The target was a DUF4178 domain-containing protein from Halobacteria. Its site consisted of an exposed β-strand, flanked by the end of a helix and by loops rich in acidic residues.

Target sequence: MTFDTDRGRLRHLPETPLRALKWSFWWLRKTFFSKPKPENPAVVVDMTEGEAEAFLGERFVEPGWEMSYHYHNEIVNVRRVQYVGDHPSGLEWWQTHVRGYAHPSGLELTAHFEPEPAEHPDAHLDGEFVDVSRGNATLVELLEGDGIEFERIGSWTTET

Starting minibinder, 67 residues: SEERREEIAERLKEKFAELLESYEDGDVQIYIESVTDNGATVFVKHGSPNGRVLKREIRKIVKEVLA

Computed backbone of the complex, before any changes:
Amino acid sequence: MTFDTDRGRLRHLPETPLRALKWSFWWLRKTFFSKPKPENPAVVVDMTEGEAEAFLGERFVEPGWEMSYHYHNEIVNVRRVQYVGDHPSGLEWWQTHVRGYAHPSGLELTAHFEPEPAEHPDAHLDGEFVDVSRGNATLVELLEGDGIEFERIGSWTTET
Amino acid sequence: SEERREEIAERLKEKFAELLESYEDGDVQIYIESVTDNGATVFVKHGSPNGRVLKREIRKIVKEVLA
Repeated sequence: MTFDTDRGRLRHLPETPLRALKWSFWWLRKTFFSKPKPENPAVVVDMTEGEAEAFLGERFVEPGWEMSYHYHNEIVNVRRVQYVGDHPSGLEWWQTHVRGYAHPSGLELTAHFEPEPAEHPDAHLDGEFVDVSRGNATLVELLEGDGIEFERIGSWTTET
Repeated sequence: SEERREEIAERLKEKFAELLESYEDGDVQIYIESVTDNGATVFVKHGSPNGRVLKREIRKIVKEVLA
């Protein structure tokens, strides 16, 4: 994880005020505002972080910097935005959010489906309509579509 | 019906292709994930993922095609 060397990075960074501010803000959030990893069901894949970024980067992007690094030891944090015109909530803009963590056998990935924060900030911040099963079903479809082997961990449900 | 869903998908592809003509290659990617008789799920990959104008145009296209 490149950010694990942040103190060394600061000593070697160009002395631009903007870069220093971004590093300080990231360090503060990671150090003081990270939360324990949630107990969501997940998959384990035999991938490095770089391989997972290449796989996910076809359709996913990193979220805005201000909301990154939310959970402890998180090394993957990507989302894809989607329009869903017939959701029962009436909300139309959504994201599938994939988070990843180091695992002895490779990489642990988990996903959830939730309101998109730019279009539905209150619903997003309040955690309304979060759907872990739908998010993880999408993740599994992507893995199976590329023929990537994975192992399920945690408590999975068949309700999606 | 399957025929209606295929017609919706093909029309969405045509309209999204027209929309993407106003963007540089690789800046925006739009994928149709699923179509039902009454709805569609459409993924958007954008260099700026919070593009409200693009989202508005996508919503407009989906509503137009499903009308």

None of these binders was made or assayed; all structures and binding outcomes were computed.

In the starting model, V42 and V44 on the binder's second strand paired backbone to backbone with target Y83 and V81. Binder K45 reached the target helix, while the binder's second helix lay against target Y83 and W93. Each mutant was built on and compared with the baseline, the best design up to that point.

## Mutant 1

The verdict on T41I was essentially unchanged predicted binding. On the second strand, threonine had only grazed target Q82, Y83 and V84. Isoleucine packed against V84, apparently adding too little to matter, and was not kept.

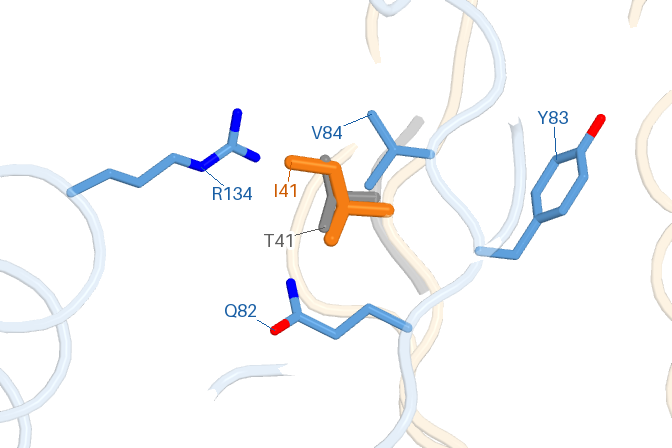
T41I, with the old side chain in gray, the new one in orange, and target Q82, Y83 and V84 in blue. The close-ups each come from a single predicted structure, whose polar contacts are dashed; the description keeps to bonds found in a majority of the models.

## Mutant 2

Swapped into the baseline, E2K/Y31R/E64K did not appreciably alter modelled binding. Helical positions 2 and 64 had no lasting target contact before or after. On the first strand, Y31R traded packing against target R59 for a positive charge near target R80, with no evident net cost.

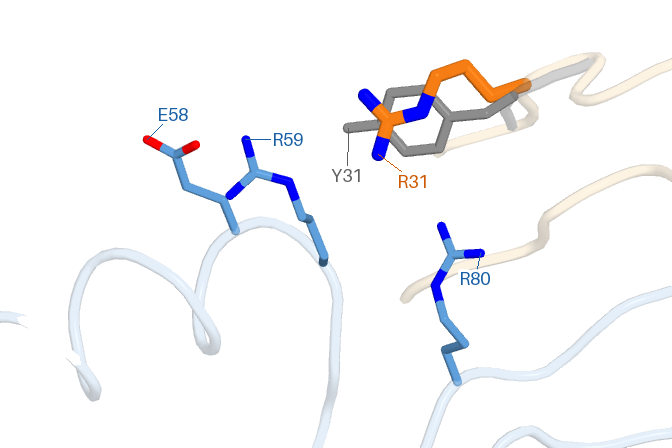
Y31R beside target E58, R59 and R80.

## Mutant 3

With K45E, predicted affinity fell. Lysine had hydrogen-bonded to the backbone of target G57 and E58 and rested against target E58, R59 and V61. Glutamate kept only the R59 contact, and binder E33 lost its salt bridge to target R80. Backbone carbonyls at a helix end likely favor a positive hydrogen-bond donor, which glutamate is not.

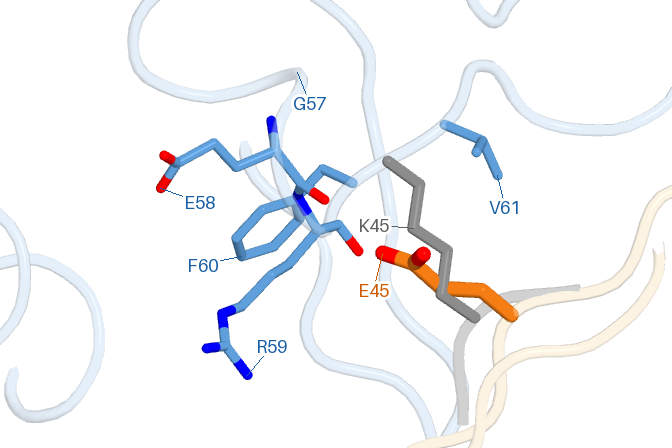
K45E with target residues G57 through V61.

## Mutant 4

The computed verdict on Y31R/N38T/K55R was improved binding, and it became the baseline. In the binder's loop, T38 hydrogen-bonded to target D86, which asparagine had only brushed. Binder T36 also bonded to D86, and binder E33 and T41 settled against target Q82 and V84, respectively.

On the second helix, R55 preserved lysine's contact with target W93 and its salt bridges to target E116 and E119, despite lying near target R79. Binder R31 had no stable partner. The new bonds to D86 were a plausible source of the gain, but no replacement was tested alone.

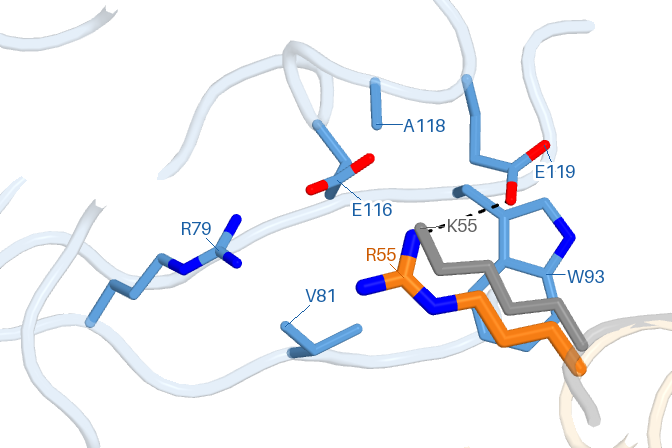
K55R among target R79, W93, E116 and E119.

## Mutant 5

Introduced into the new baseline, T41V/K45Y/R59Y severely impaired predicted binding. Binder R59, on the second helix, had lain against target Y83 and formed a salt bridge with target E92. In a shifted pose, its tyrosine replacement met target V81, W93 and E119 instead. Binder Y45 lost lysine's hydrogen bonds, and V41 left target V84. Removing two polar anchors probably outweighed the new packing.

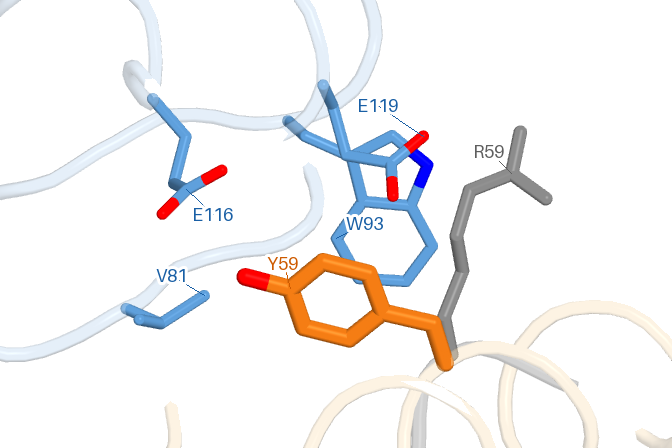
R59Y near target V81, W93 and E119, with the old binder laid onto the new pose.

## Mutant 6

With Q29R, expected affinity stayed about where it was. On the first strand, arginine turned a glancing contact with target E58 into a hydrogen bond to its backbone. That bond may have barely repaid the cost of ordering a long side chain, and the baseline was retained.

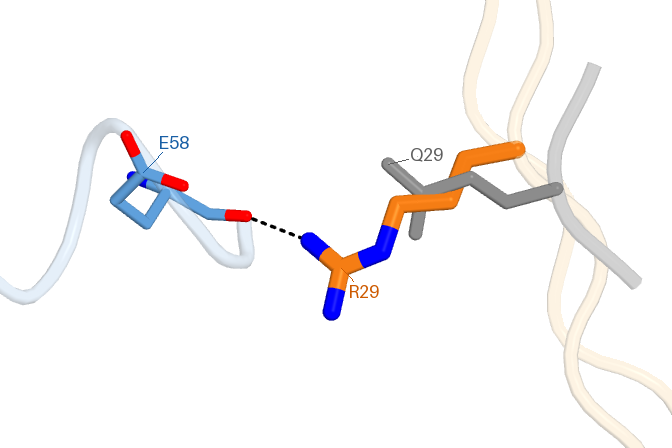
Q29R next to target E58.

## Mutant 7

The verdict on A40L/K45A/R59L was reduced binding in the model. On the second strand, L40 gained packing against target Y83 and a backbone hydrogen bond with target G85. Binder A45 and L59 still touched target V61 and Y83, respectively, but the bonds to the target helix and E92 disappeared. Nonpolar contact seemed a poor substitute for them.

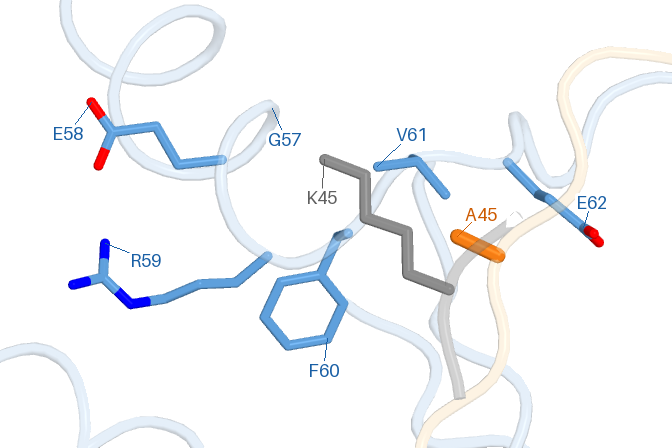
K45A with target residues G57 through E62.

## Mutant 8

Placed in the baseline, F43W/R52L/K63I left predicted binding much the same. On the second strand, tryptophan kept phenylalanine's contact with target R80 and added target Q82. On the second helix, L52 just reached target E119, while I63 gave up a salt bridge to target E92. That bridge was either dispensable or offset by the other changes.

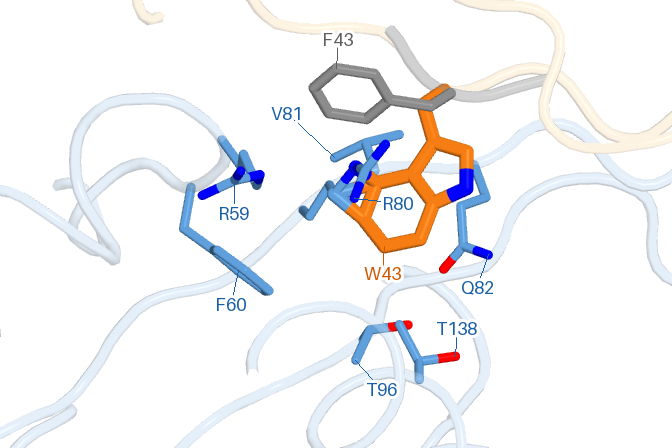
F43W beside target R59, R80 and Q82.

## Mutant 9

With R59F, computed affinity fell sharply. Phenylalanine lay against target W93, abandoning arginine's contact with target Y83 and its salt bridge to target E92. Binder E33 and T36 also lost their hydrogen bonds to target Q82 and D86. This single replacement suggested that the position needed arginine's combination of reach and positive charge.

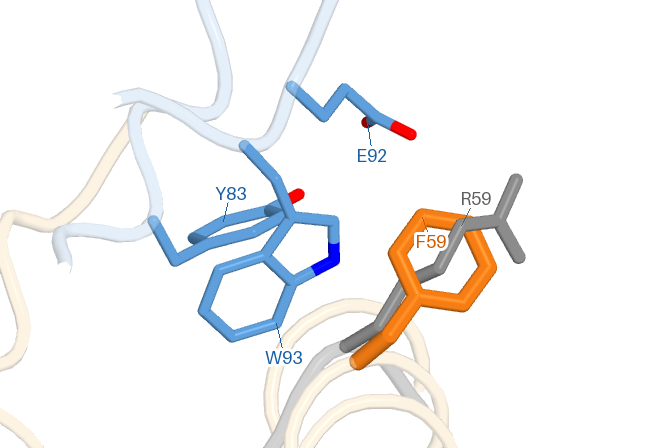
R59F with target Y83, E92 and W93.

## Mutant 10

The predicted verdict on K45Y/R52F/R59H was greatly reduced binding. Histidine stayed against target Y83 but offered target E92 a hydrogen bond in place of a salt bridge. Tyrosine lost lysine's bonds to the target helix. New contacts with target E119, including packing by binder F52 and a salt bridge from binder R56, evidently did not compensate.

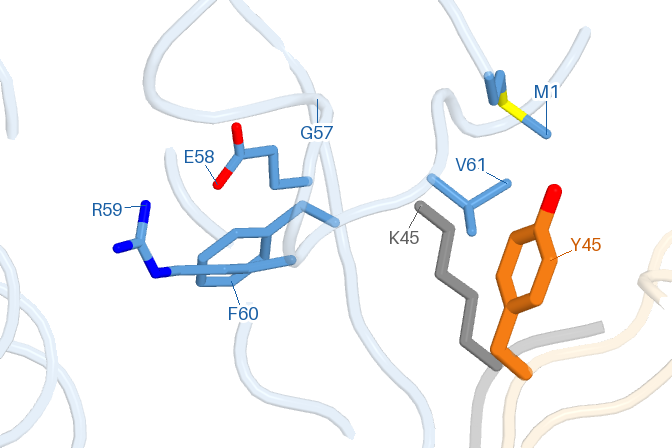
K45Y near target G57, E58 and V61.

## Mutant 11

Swapped into the baseline, T41L/K45Y/R52W strongly impaired modelled binding. Binder position 41 moved from target V84 to Q82, and W52 found no lasting partner. Binder Y45 rested on target V61 without bonding to target G57 or E58. Since binder R59 was intact this time, suspicion fell on K45Y, although it was not isolated.

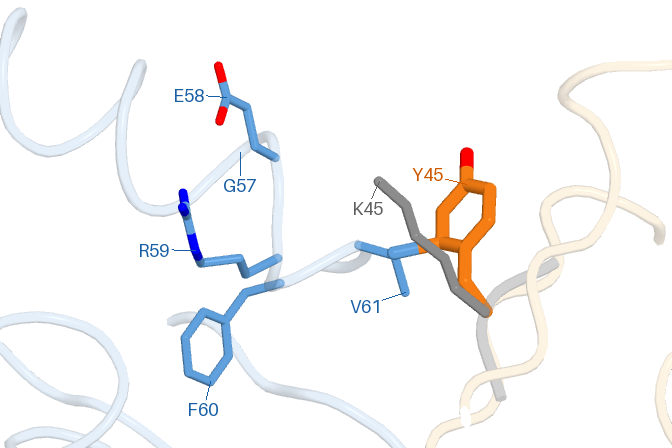
K45Y with target residues G57 through V61.

## Mutant 12

With E33W/K45F/R59Y, predicted affinity dropped steeply. Aromatic rings replaced three charged side chains that had engaged target R80, the G57 and E58 backbone, and E92. The mutant could not be placed reliably on the target, so its contacts were unknown.

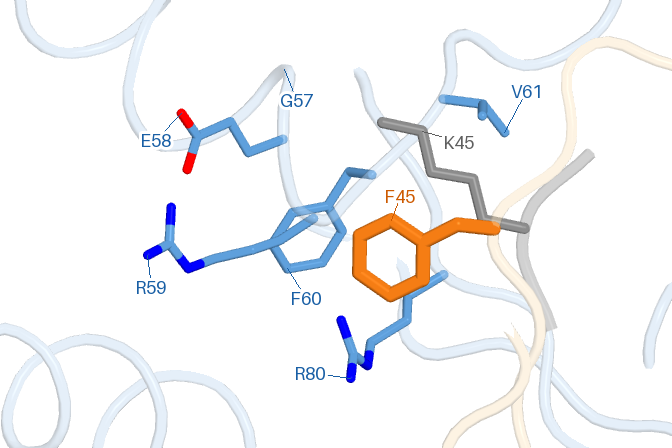
K45F near target G57, E58 and V61, with the mutant laid onto the earlier design's pose.

## Mutant 13

The verdict on A40W/R55H/R59Y was much weaker predicted binding. No trustworthy bound arrangement emerged. Removing both arginines presumably cost the second helix its attraction to target E92, E116 and E119, while the effect of added bulk at binder position 40 could not be separated.

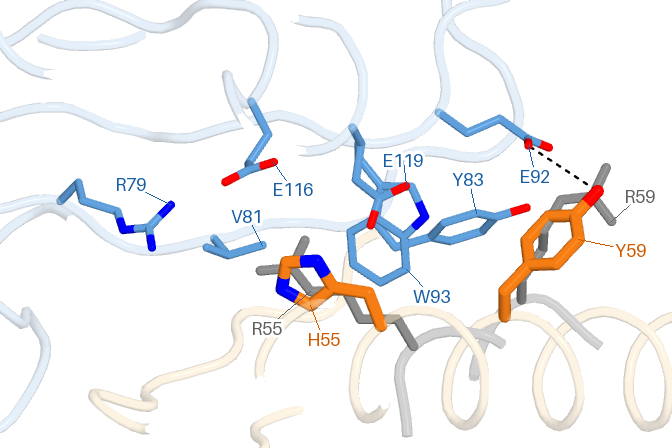
R55H and R59Y among target Y83, E92, W93, E116 and E119.

## Mutant 14

Built into the baseline, T38K/V42K/R59V greatly weakened computed binding. The original residues had supplied a hydrogen bond to target D86, backbone pairing with target Y83 and a salt bridge to target E92. Valine could not form that bridge, but the mutant's placement was too uncertain to explain more.

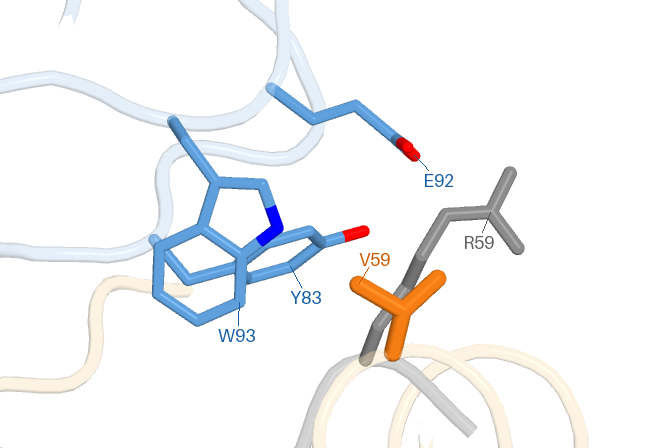
R59V beside target Y83, E92 and W93.

## Mutant 15

With E2K/T41I/R52K, modelled affinity held roughly steady. Binder K2 made no persistent contact, I41 lay against target V84 as threonine had, and K52 only skimmed target E119. The hydrogen bond from binder T36 to target D86 vanished without an apparent net penalty.

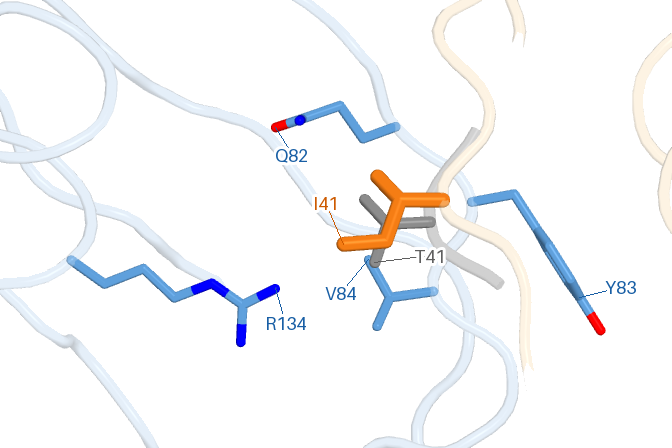
T41I near target Q82, Y83 and V84.

## Mutant 16

The computed verdict on F43H was reduced binding. Histidine kept the packing against target R80, hydrogen-bonded to it and also contacted target Q82. However, binder K45 lost its bonds to target G57 and E58, and binder V44 its packing against target V81. The local gain seemed to come at its neighbors' expense.

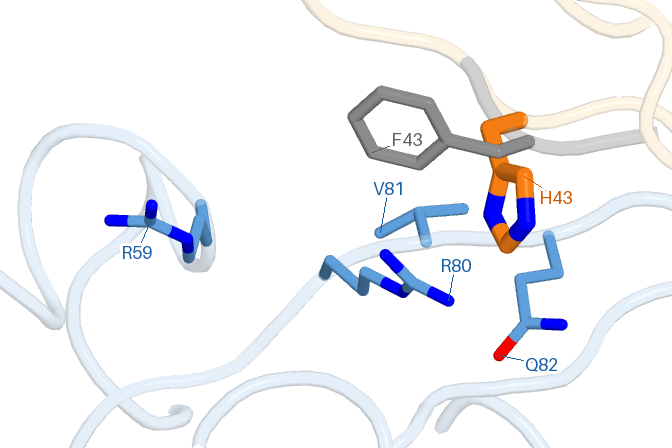
F43H with target R80, V81 and Q82.

## Mutant 17

Added to the baseline, F43W/K45R/R55M impaired predicted binding. Binder W43 spread across target R59, R80 and Q82, but R45 bonded to the backbone of target G57 alone, missing E58. Methionine preserved contact with target W93 while losing the salt bridges to target E116 and E119. Either polar loss could have contributed.

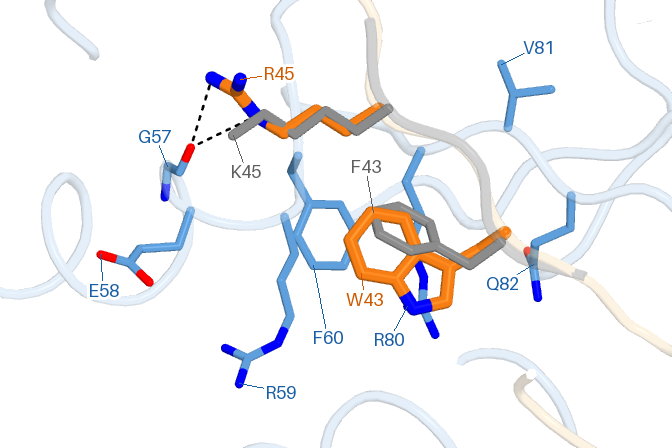
K45R and F43W near target G57, E58, R59, R80 and Q82.

## Mutant 18

With F43D, predicted affinity rose, and this mutant became the baseline. Where phenylalanine had simply rested against target R80, aspartate formed a salt bridge with it and a hydrogen bond to target Q82. Unlike histidine, it left the hydrogen bonds of binder K45 intact. Matching the charge of target R80 appeared more useful than covering it with a ring.

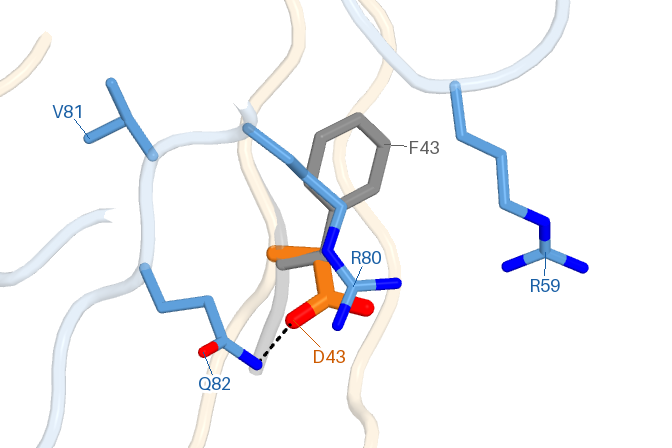
F43D beside target R59, R80 and Q82.

## Mutant 19

The verdict on Q29R/H46T/I58V was improved predicted binding, and all three replacements were kept. Binder R29 formed a salt bridge with target E58, which glutamine had hardly reached. On the second strand, T46 brushed target V61, and on the second helix, V58 retained isoleucine's contact with target W93. The bridge may have helped, but Q29R alone had been neutral on the previous baseline, so the credit remained unassigned.

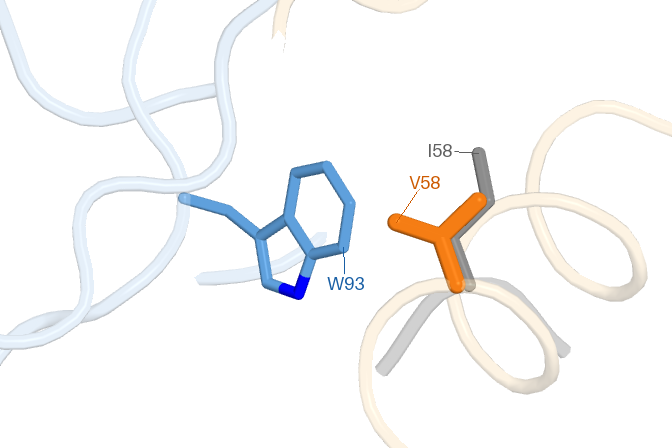
I58V next to target W93.

## The resulting design

Mutant 19 was the best design overall, carrying Q29R/Y31R/N38T/F43D/H46T/K55R/I58V, and was predicted to bind far better than the start.

Final sequence: SEERREEIAERLKEKFAELLESYEDGDVRIRIESVTDTGATVDVKTGSPNGRVLRREVRKIVKEVLA

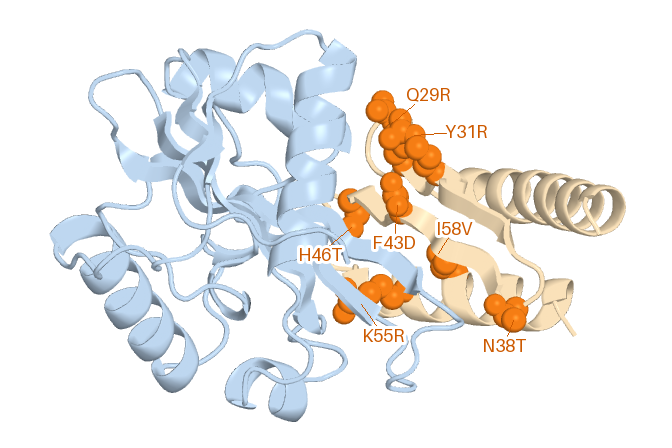
The final complex, with the target in pale blue, the binder in pale orange and side chains that differ from the start as orange spheres.

The predictions favored a binder strand whose positions 40, 42 and 44 paired with the backbone of target G85, Y83 and V81, surrounded by complementary polar groups. These included acids at binder positions 33 and 43 for target R80 and Q82, and lysine at 45 for the end of the target helix. Threonines at 36 and 38 for target D86, and arginine at 29 for target E58, fitted this pattern on less direct evidence.

On the second helix, the predictions favored long, positive side chains: arginine at 59 for target Y83 and E92, and arginine or lysine at 55 for target W93 and E119. Aliphatic residues at 58 and 62 covered the same two aromatic rings.

The main thing to avoid was trading these charged anchors for hydrophobic or aromatic contact. Every mutant that replaced binder K45 or R59, or put a neutral residue at 55, was predicted to bind worse, although only K45E and R59F were tested alone.